Shaping a nanobody against the DegV protein DR_1986

A protein surface that mixes greasy side chains, charges and exposed backbone poses a chemical problem: a binder must cover the nonpolar parts while compensating the polar groups it strips of water. The target here, the DegV domain-containing protein DR_1986 from Deinococcus radiodurans, presented such a surface across its strands, helices and loops.

Target sequence: MSIAIVTDSTSDLTPEHLAALGVTGVPLYVLFEGQLYQDGVQLSARQLVEGVRAGKAIPSTSQPSPAEFAQAYAQALEHADEVLSLHISGQLSGTVGSARLAAQEFGGRVTVVDTHTVTLGLGLQVLRAAELVRAGQSVPQIVQTLERVYPQADLRFTVDTLDFLRLNGRIGGASALLGGLLNIKPLLVVRGGRVDAGGRVRGQKKALADLAEHVRRYVSQHGGARVAFLATVGGEEDRAAVRAQLSDLHFQDMGDHEIGAVVTVHAGPGAVGVALEPLSA

Starting nanobody sequence: EVKLVESGGGLVQPGGSLRLSCAASGFTFSRKLMGWYRQTPGKQRDLVADILWEGDTKYGDSVKGRFTISRDNTKNTVYLQMNSLKPEDTAVYYCARGSQYHDVFKGFDFDHWGQGTQVTVSS

Structure prediction before any mutation:
């Protein structure tokens, strides 16, 4: 049976990358200055950051409607027998809820997955699912593989400020990092499907070293890794600095990625992170 | 109207065997994950076994090697063969149908349950 993959724009895989994989991306929205913009279609992360820095209104985000998912599923099912739909954590967004409602219309042909992660944590699961589809695996086999991978998956990052997470209600357990001393950098993880505290260090240089050391420990403990490097607008040089500290380490390089506009609303500019999965499930 | 009706429970001595059946109706059985769960008083339901529509199986650690789940898509029935039964296997056994919703942390979500059948293993 042929399988189409659908995901949402918080995977932070570019439309070009998704198209090369044959994967459909459903955009979330940024609400900014009283207007809704489709993530990555009508508003880039750079445009968002420029608007925020110009002192304009505080942006927010919203999920796709069930109708938008139903349209995506109907189109995918014109050319495939089944849909596997992978989404940002239900603890962070109503997106998976919208997808779940839409899926009810398709007689069991659409399977909706809450991935318990975001950005390239989700992106790596999408990439793995696409690989398994090409290898001829069924939807149940693919979701079982994702279930086995998830406890070993990791998403770790630092932000310039916790303000964006706080103002948008996604700070989660990272609120334990509030009230730190001057020049204290928060280290964050996604745990239990939400943002959580990963620690704190003094200064950006030590935060980047912590991210790199985390990758080294992971590779040692698991005998390898698939590694993606992430940044919001303004974090690109820091992302390169994390990668440079790992030039002697062997891992499956899943590339450098820009975090898109929707996730940037919550993480803020200047964020840097790594997404990790084991080499094999 | 989705219905799941368990049968085959009863009283058995340690070391004995039972075969549970779950007759399913009201949905396309051949396209659904099916499972068996069990529950002792005061505890949450624990996975015993599940079986995908393509035949792949998963078992709880305490029953591996002793229990076998199977399905007959022509009869819309899922079975649980329970061998080498122990007193710890005493529970109400529930048939369950998987939903289209999957959570990578919690596993398959189950959206319909039977009334359960009692299995008692006594010395």
């Amino acid at each position: 049976m042929s399988i189409a993959i659908v995901t949402d724009s918080t995977s932070d895989l570019t439309p070009e990358h998704l198209a090369a994989l044959g994967v459909t991306g459903v955009p979330l929205y940024v609400l900014f200055e009283g207007q809704l913009y489709q993530d990555g279609v009508q508003l880039s992360a750079r445009q968002l950051v420029e608007g925020v820095r110009a002192g304009k209104a505080i942006p927010s985000t919203s999920q796709p409607s069930p109708a938008e998912f139903a349209q995506a599923y109907a189109q995918a099912l014109e050319h495939a027998d089944e849909v596997l739909s992978l989404h940002i954590s239900g603890q962070l967004s109503g997106t998976v809820g919208s997808a779940r409602l839409a899926a009810q219309e398709f007689g069991g042909r659409v399977t909706v997955v809450d991935t318990h992660t975001v950005t390239l944590g989700l992106g790596l699961q999408v990439l793995r699912a696409a690989e398994l589809v090409r290898a001829g695996q069924s939807v149940p086999q693919i979701v079982q593989t994702l279930e086995r991978v998830y406890p070993q998956a990791d998403l770790r990052f630092t932000v310039d400020t916790l303000d964006f997470l706080r103002l948008n209600g996604r700070i989660g357990g990272a609120s334990a990092l509030l009230g730190g001393l001057l020049n204290i950098k928060p280290l964050l993880v996604v745990r239990g499907g939400r943002v959580d505290a990963g620690g704190r260090v003094r200064g950006q240089k030590k935060a980047l070293a912590d991210l790199a050391e985390h990758v080294r420990r992971y590779v040692s403990q698991h005998g390898g890794a698939r590694v993606a490097f992430l940044a919001t607008v303004g974090g690109e040089e820091d992302r390169a600095a994390v990668r440079a500290q790992l030039s002697d380490l062997h891992f499956q390089d899943m590339g450098d990625h820009e975090i898109g506009a929707v996730v940037t609303v919550h993480a803020g500019p200047g964020a840097v992170g790594v997404a990790l999965e084991p080499l094999s499930a | 109207e989705v219905k799941l009706v368990e049968s085959g429970g009863g009283l058995v001595q340690p070391g004995g065997s039972l075969r549970l059946s779950c007759a399913a109706s009201g949905f396309t059985f051949s396209r659904k994950l099916m499972g068996w769960y069990r529950q002792t008083p005061g505890k949450q339901r624990d996975l015993v076994a599940d079986i995908l529509w393509e035949g792949d199986t998963k078992y709880g650690d305490s029953v591996k090697g002793r229990f076998t789940i199977s399905r007959d898509n022509t009869k819309n029935t899922v079975y649980l063969q329970m061998n080498s039964l122990k007193p710890e296997d005493t529970a109400v056994y529930y048939c369950a149908r998987g939903s289209q919703y999957h959570d990578v942390f919690k596993g398959f979500d189950f959206d319909h349950w039977g009334q359960g059948t009692q299995v008692t293993v006594s010395s």

All structures and changes in binding came from computation, not experiment. Residues were numbered sequentially along each chain, without an antibody numbering scheme. Each round made one or two swaps in the binding loops (CDRs) of the incumbent, the best design so far.

In round 1, introducing K32W in CDR1 and Y101Q in CDR3 impaired predicted binding. One swap added an aromatic ring and the other removed one. Neither the starting design nor this variant could be placed reliably on the target, so no contacts explained the decline.

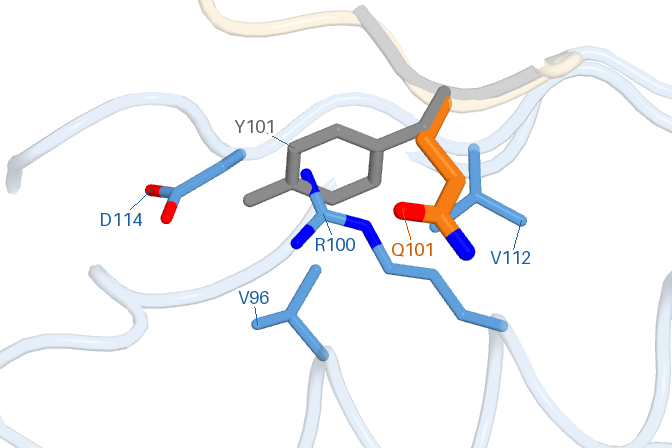
Y101Q beside target V96, R100, V112 and D114, with the old side chain gray, the new one orange and target residues blue. Only one of the repeated predictions is pictured each time, with dashes for its possible hydrogen bonds; the text goes by what most predictions agree on, which may be fewer bonds.

The K32H and D103V variant, also built from the starting design, was predicted to be the weaker binder. It gave up a positive charge in CDR1 and a negative one in CDR3, but its position was again too uncertain to interpret.

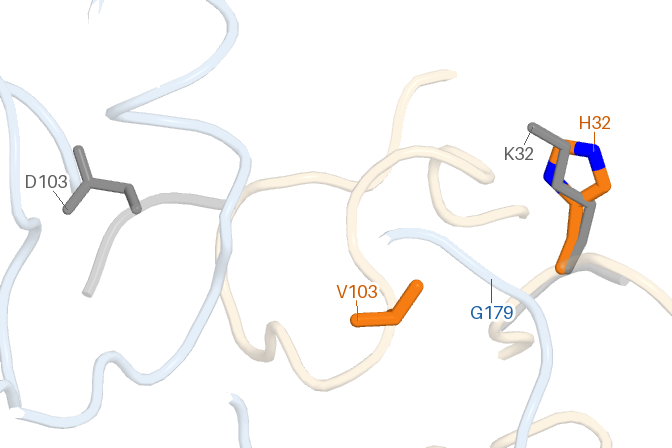
D103V and K32H with target G179, the old binder laid onto the new pose.

Round 3 concerned E54Q in CDR2, together with Y101Q. The pair hurt modelled binding and gave no dependable pose. Both variants lacking Y101 had fared worse, hinting that its ring mattered, though neither isolated it. The starting design remained the incumbent.

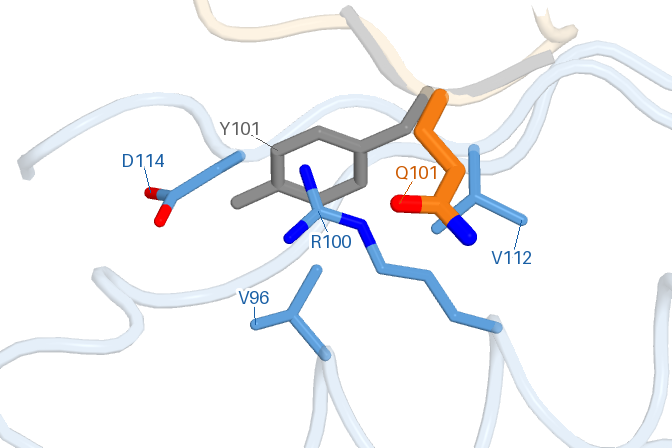
Y101Q with target V96, R100, V112 and D114.

When introduced in round 4, K32Y and H102Y greatly improved predicted binding, and both were carried forward. The nanobody now adopted a well-defined pose. Its Y32 lay against target G107 and G108 and hydrogen-bonded to the backbone of the latter. Its Y102 paired backbone to backbone with target V112 and D114, rested against V113, V143 and E147, and hydrogen-bonded to E147 and the V143 backbone.

Tyrosine offers a broad ring tipped with a hydroxyl, which plausibly suited both the exposed glycine loop and the partly nonpolar surface between strand and helix. Because the swaps came together, neither could claim the gain alone.

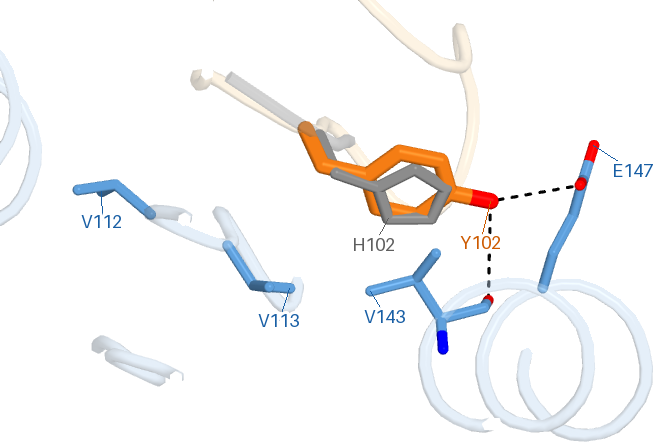
H102Y with target V112, V113, V143 and E147.

The E54W and Y102H variant was built from this new incumbent. It was computed to bind far more weakly and was dropped. Binder E54 had hydrogen-bonded to target S138 and touched P140, while Y102 had bridged strand and helix. Without them the pose became uncertain. The shorter, more polar histidine may have been a poor substitute for tyrosine, although the bulky tryptophan could have shared the blame.

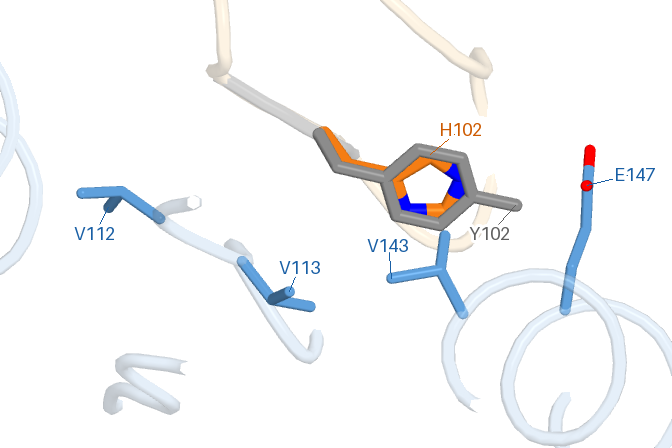
Y102H with target V112, V113, V143 and E147.

Round 6 paired Y102H with D103K. This hurt predicted binding severely, and the incumbent stayed. Binder D103 had hydrogen-bonded to target H116 while sitting near the like-charged D114. Lysine might have eased that repulsion, but no trustworthy pose remained. Two large losses now shared Y102H, implicating it without isolating it.

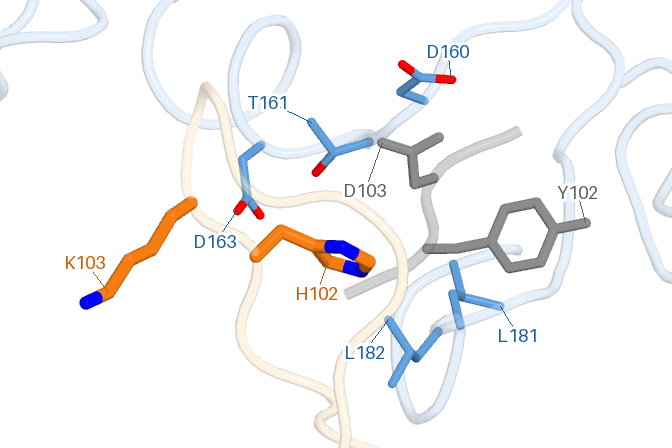
Y102H and D103K with target D160, T161, D163, L181 and L182, the old binder laid onto the new pose.

Introduced alone in round 7, V104H had essentially no effect on predicted binding and was not kept. In CDR3, V104 had made a backbone hydrogen bond with target D114 and nestled against T115, H116 and Y150. Histidine preserved these contacts, reached target L146 and hydrogen-bonded to Q125. The cost of burying a polar ring, or the loss of binder Y101's contact with target V96 and hydrogen bond to D114, may have cancelled the benefit.

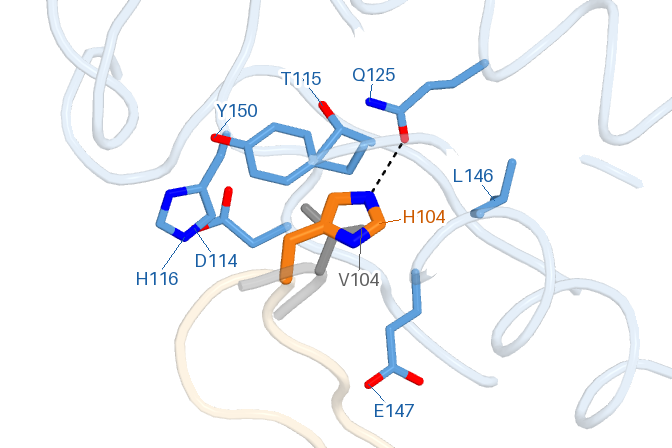
V104H with target D114, T115, H116, Q125, L146, E147 and Y150.

The L52T variant of round 8 was predicted to be a far stronger binder and became the incumbent. In CDR2, leucine had leaned on target Q144, whereas threonine met P140. Next door, binder W53 gained a hydrogen bond to target E82, although binder E54 lost its bond to target S138 and approached the like-charged E82. The smaller side chain perhaps let the loop settle better. The W53 bond was an incomplete explanation, since it had also appeared in round 7 without benefit.

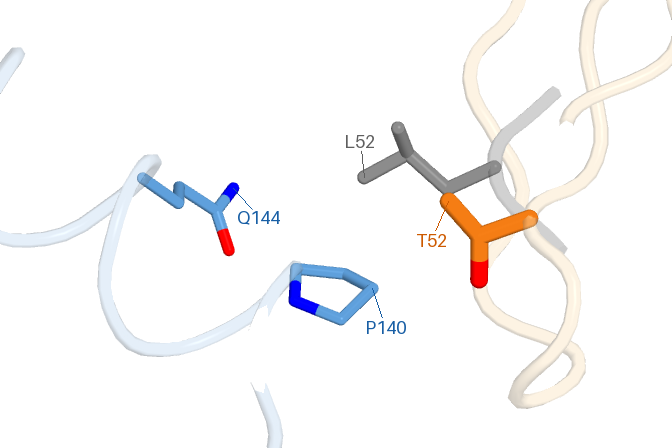
L52T with target P140 and Q144.

Round 9 turned to Y32Q and V104M. They left modelled binding about the same, and neither was retained. Binder Q32 only grazed the glycines that tyrosine had covered, while the longer M104 extended to target L146 and E147. A loss in one loop may have balanced a gain in the other, or both swaps may have mattered little.

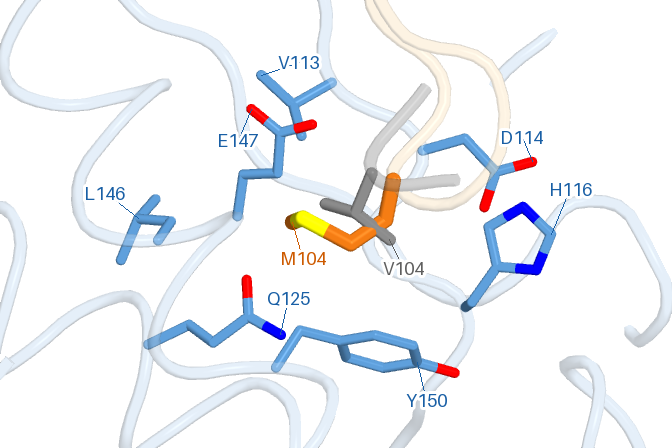
V104M with target V113, D114, H116, Q125, L146, E147 and Y150.

Introducing R31Q and V104H in round 10 had little effect on predicted binding, so the incumbent stood. In CDR1, glutamine removed a repulsion with target R109 and hydrogen-bonded to the G108 backbone. Binder H104 again reached target Q125, but lost the backbone bond to D114. Relieving a charge clash evidently did not guarantee a net gain.

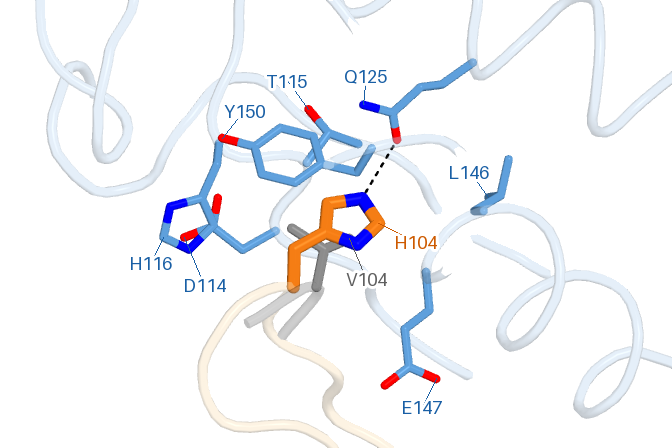
V104H among target D114, T115, H116, Q125, L146, E147 and Y150.

The V104I and F105L variant of round 11 was computed to be the stronger binder and took over as incumbent. Binder I104 kept valine's contacts and added target L146 and E147, while L105 touched target H116 and Y150 as phenylalanine had. Binder R31 also left target R109 for a salt bridge with E82.

The methionine variant had shown the same added contacts and salt bridge without improving. Isoleucine's more rigid, branched shape may have fitted better, but the accompanying swaps in both rounds prevented a firm conclusion.

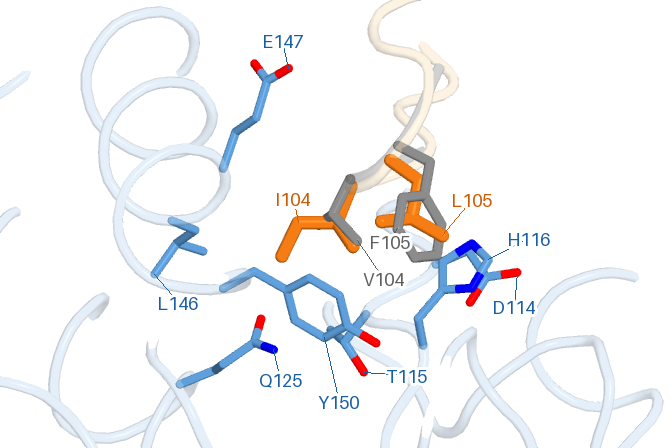
V104I and F105L with target D114, T115, H116, Q125, L146, E147 and Y150.

Round 12 brought Q100R in CDR3. It probably hurt predicted binding and was set aside. Arginine retained glutamine's hydrogen bonds to the backbone of target G108 and V112, adding one to T111 and a salt bridge with E82. However, binder R31 and W53 both lost their bonds to that glutamate, suggesting that the newcomer competed for a partner already in use.

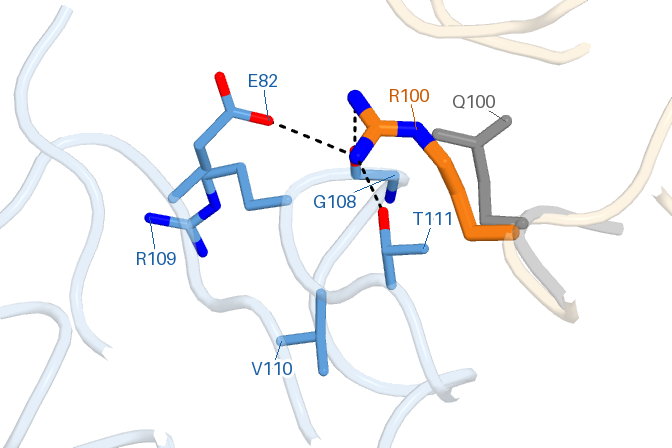
Q100R with target E82, G108, R109, V110 and T111.

When introduced into CDR2 in round 13, D56Y impaired modelled binding and was rejected. Aspartate had merely brushed target S138, P140 and Q141, whereas tyrosine pressed against the last two and hydrogen-bonded to Q141. Yet binder R31 and W53 again lost their bonds to target E82. Accommodating the ring may have shifted neighbouring loops.

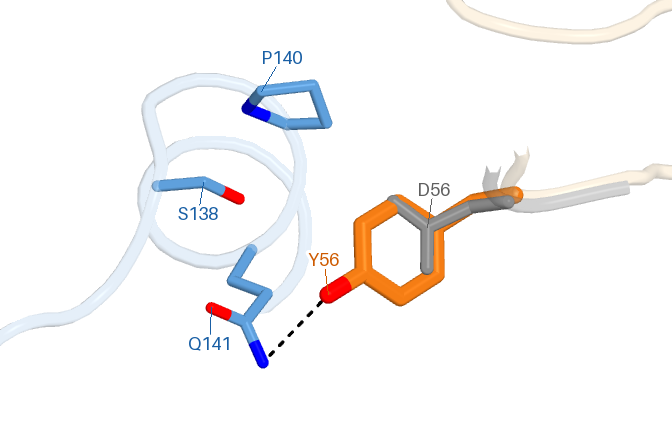
D56Y with target S138, P140 and Q141.

The W53M variant of round 14 was predicted to bind far more weakly than the incumbent. Tryptophan had covered target V139 and P140 and hydrogen-bonded to E82. Methionine kept only P140, and CDR1 lost contacts too, including its salt bridge. A flexible chain with no hydrogen-bond donor apparently could not replace the broad indole.

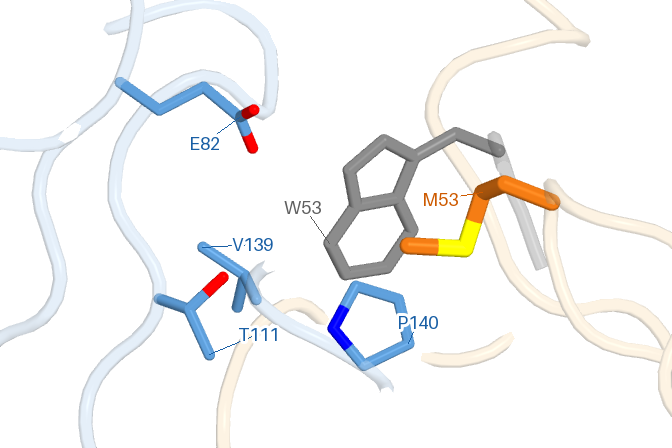
W53M with target E82, T111, V139 and P140.

The best design overall came from round 11 and carried K32Y, L52T, H102Y, V104I and F105L. Its interface was confidently modelled, and its predicted binding far surpassed that of the starting design.

Final nanobody sequence: EVKLVESGGGLVQPGGSLRLSCAASGFTFSRYLMGWYRQTPGKQRDLVADITWEGDTKYGDSVKGRFTISRDNTKNTVYLQMNSLKPEDTAVYYCARGSQYYDILKGFDFDHWGQGTQVTVSS

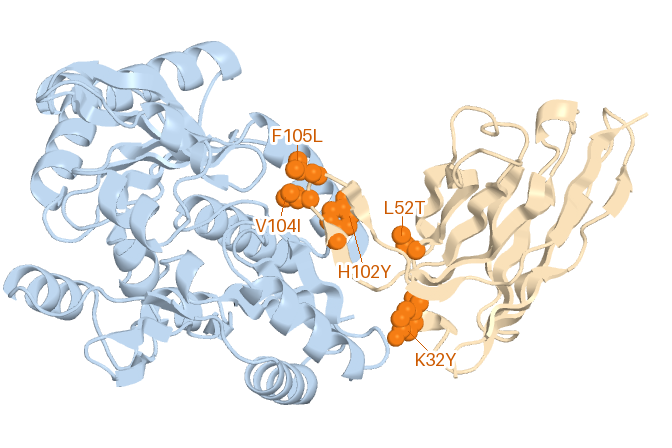
The whole final complex, with the target pale blue, the binder pale orange and side chains that differ from the start as orange spheres.

The predictions favored a CDR3 that paired its backbone with target V112 and D114, with tyrosine at 102 reaching the helix and the aliphatic pair I104 and L105 beside target H116 and Y150. In CDR2 they favored a small threonine at 52 against target P140 and tryptophan at 53 bonding to target E82. Tyrosine at binder position 32 suited the glycine loop, though it was not shown to be essential. The predictions argued against histidine at binder position 102, methionine at 53, tyrosine at 56 and probably arginine at 100, and more generally against adding local contacts at the expense of established ones.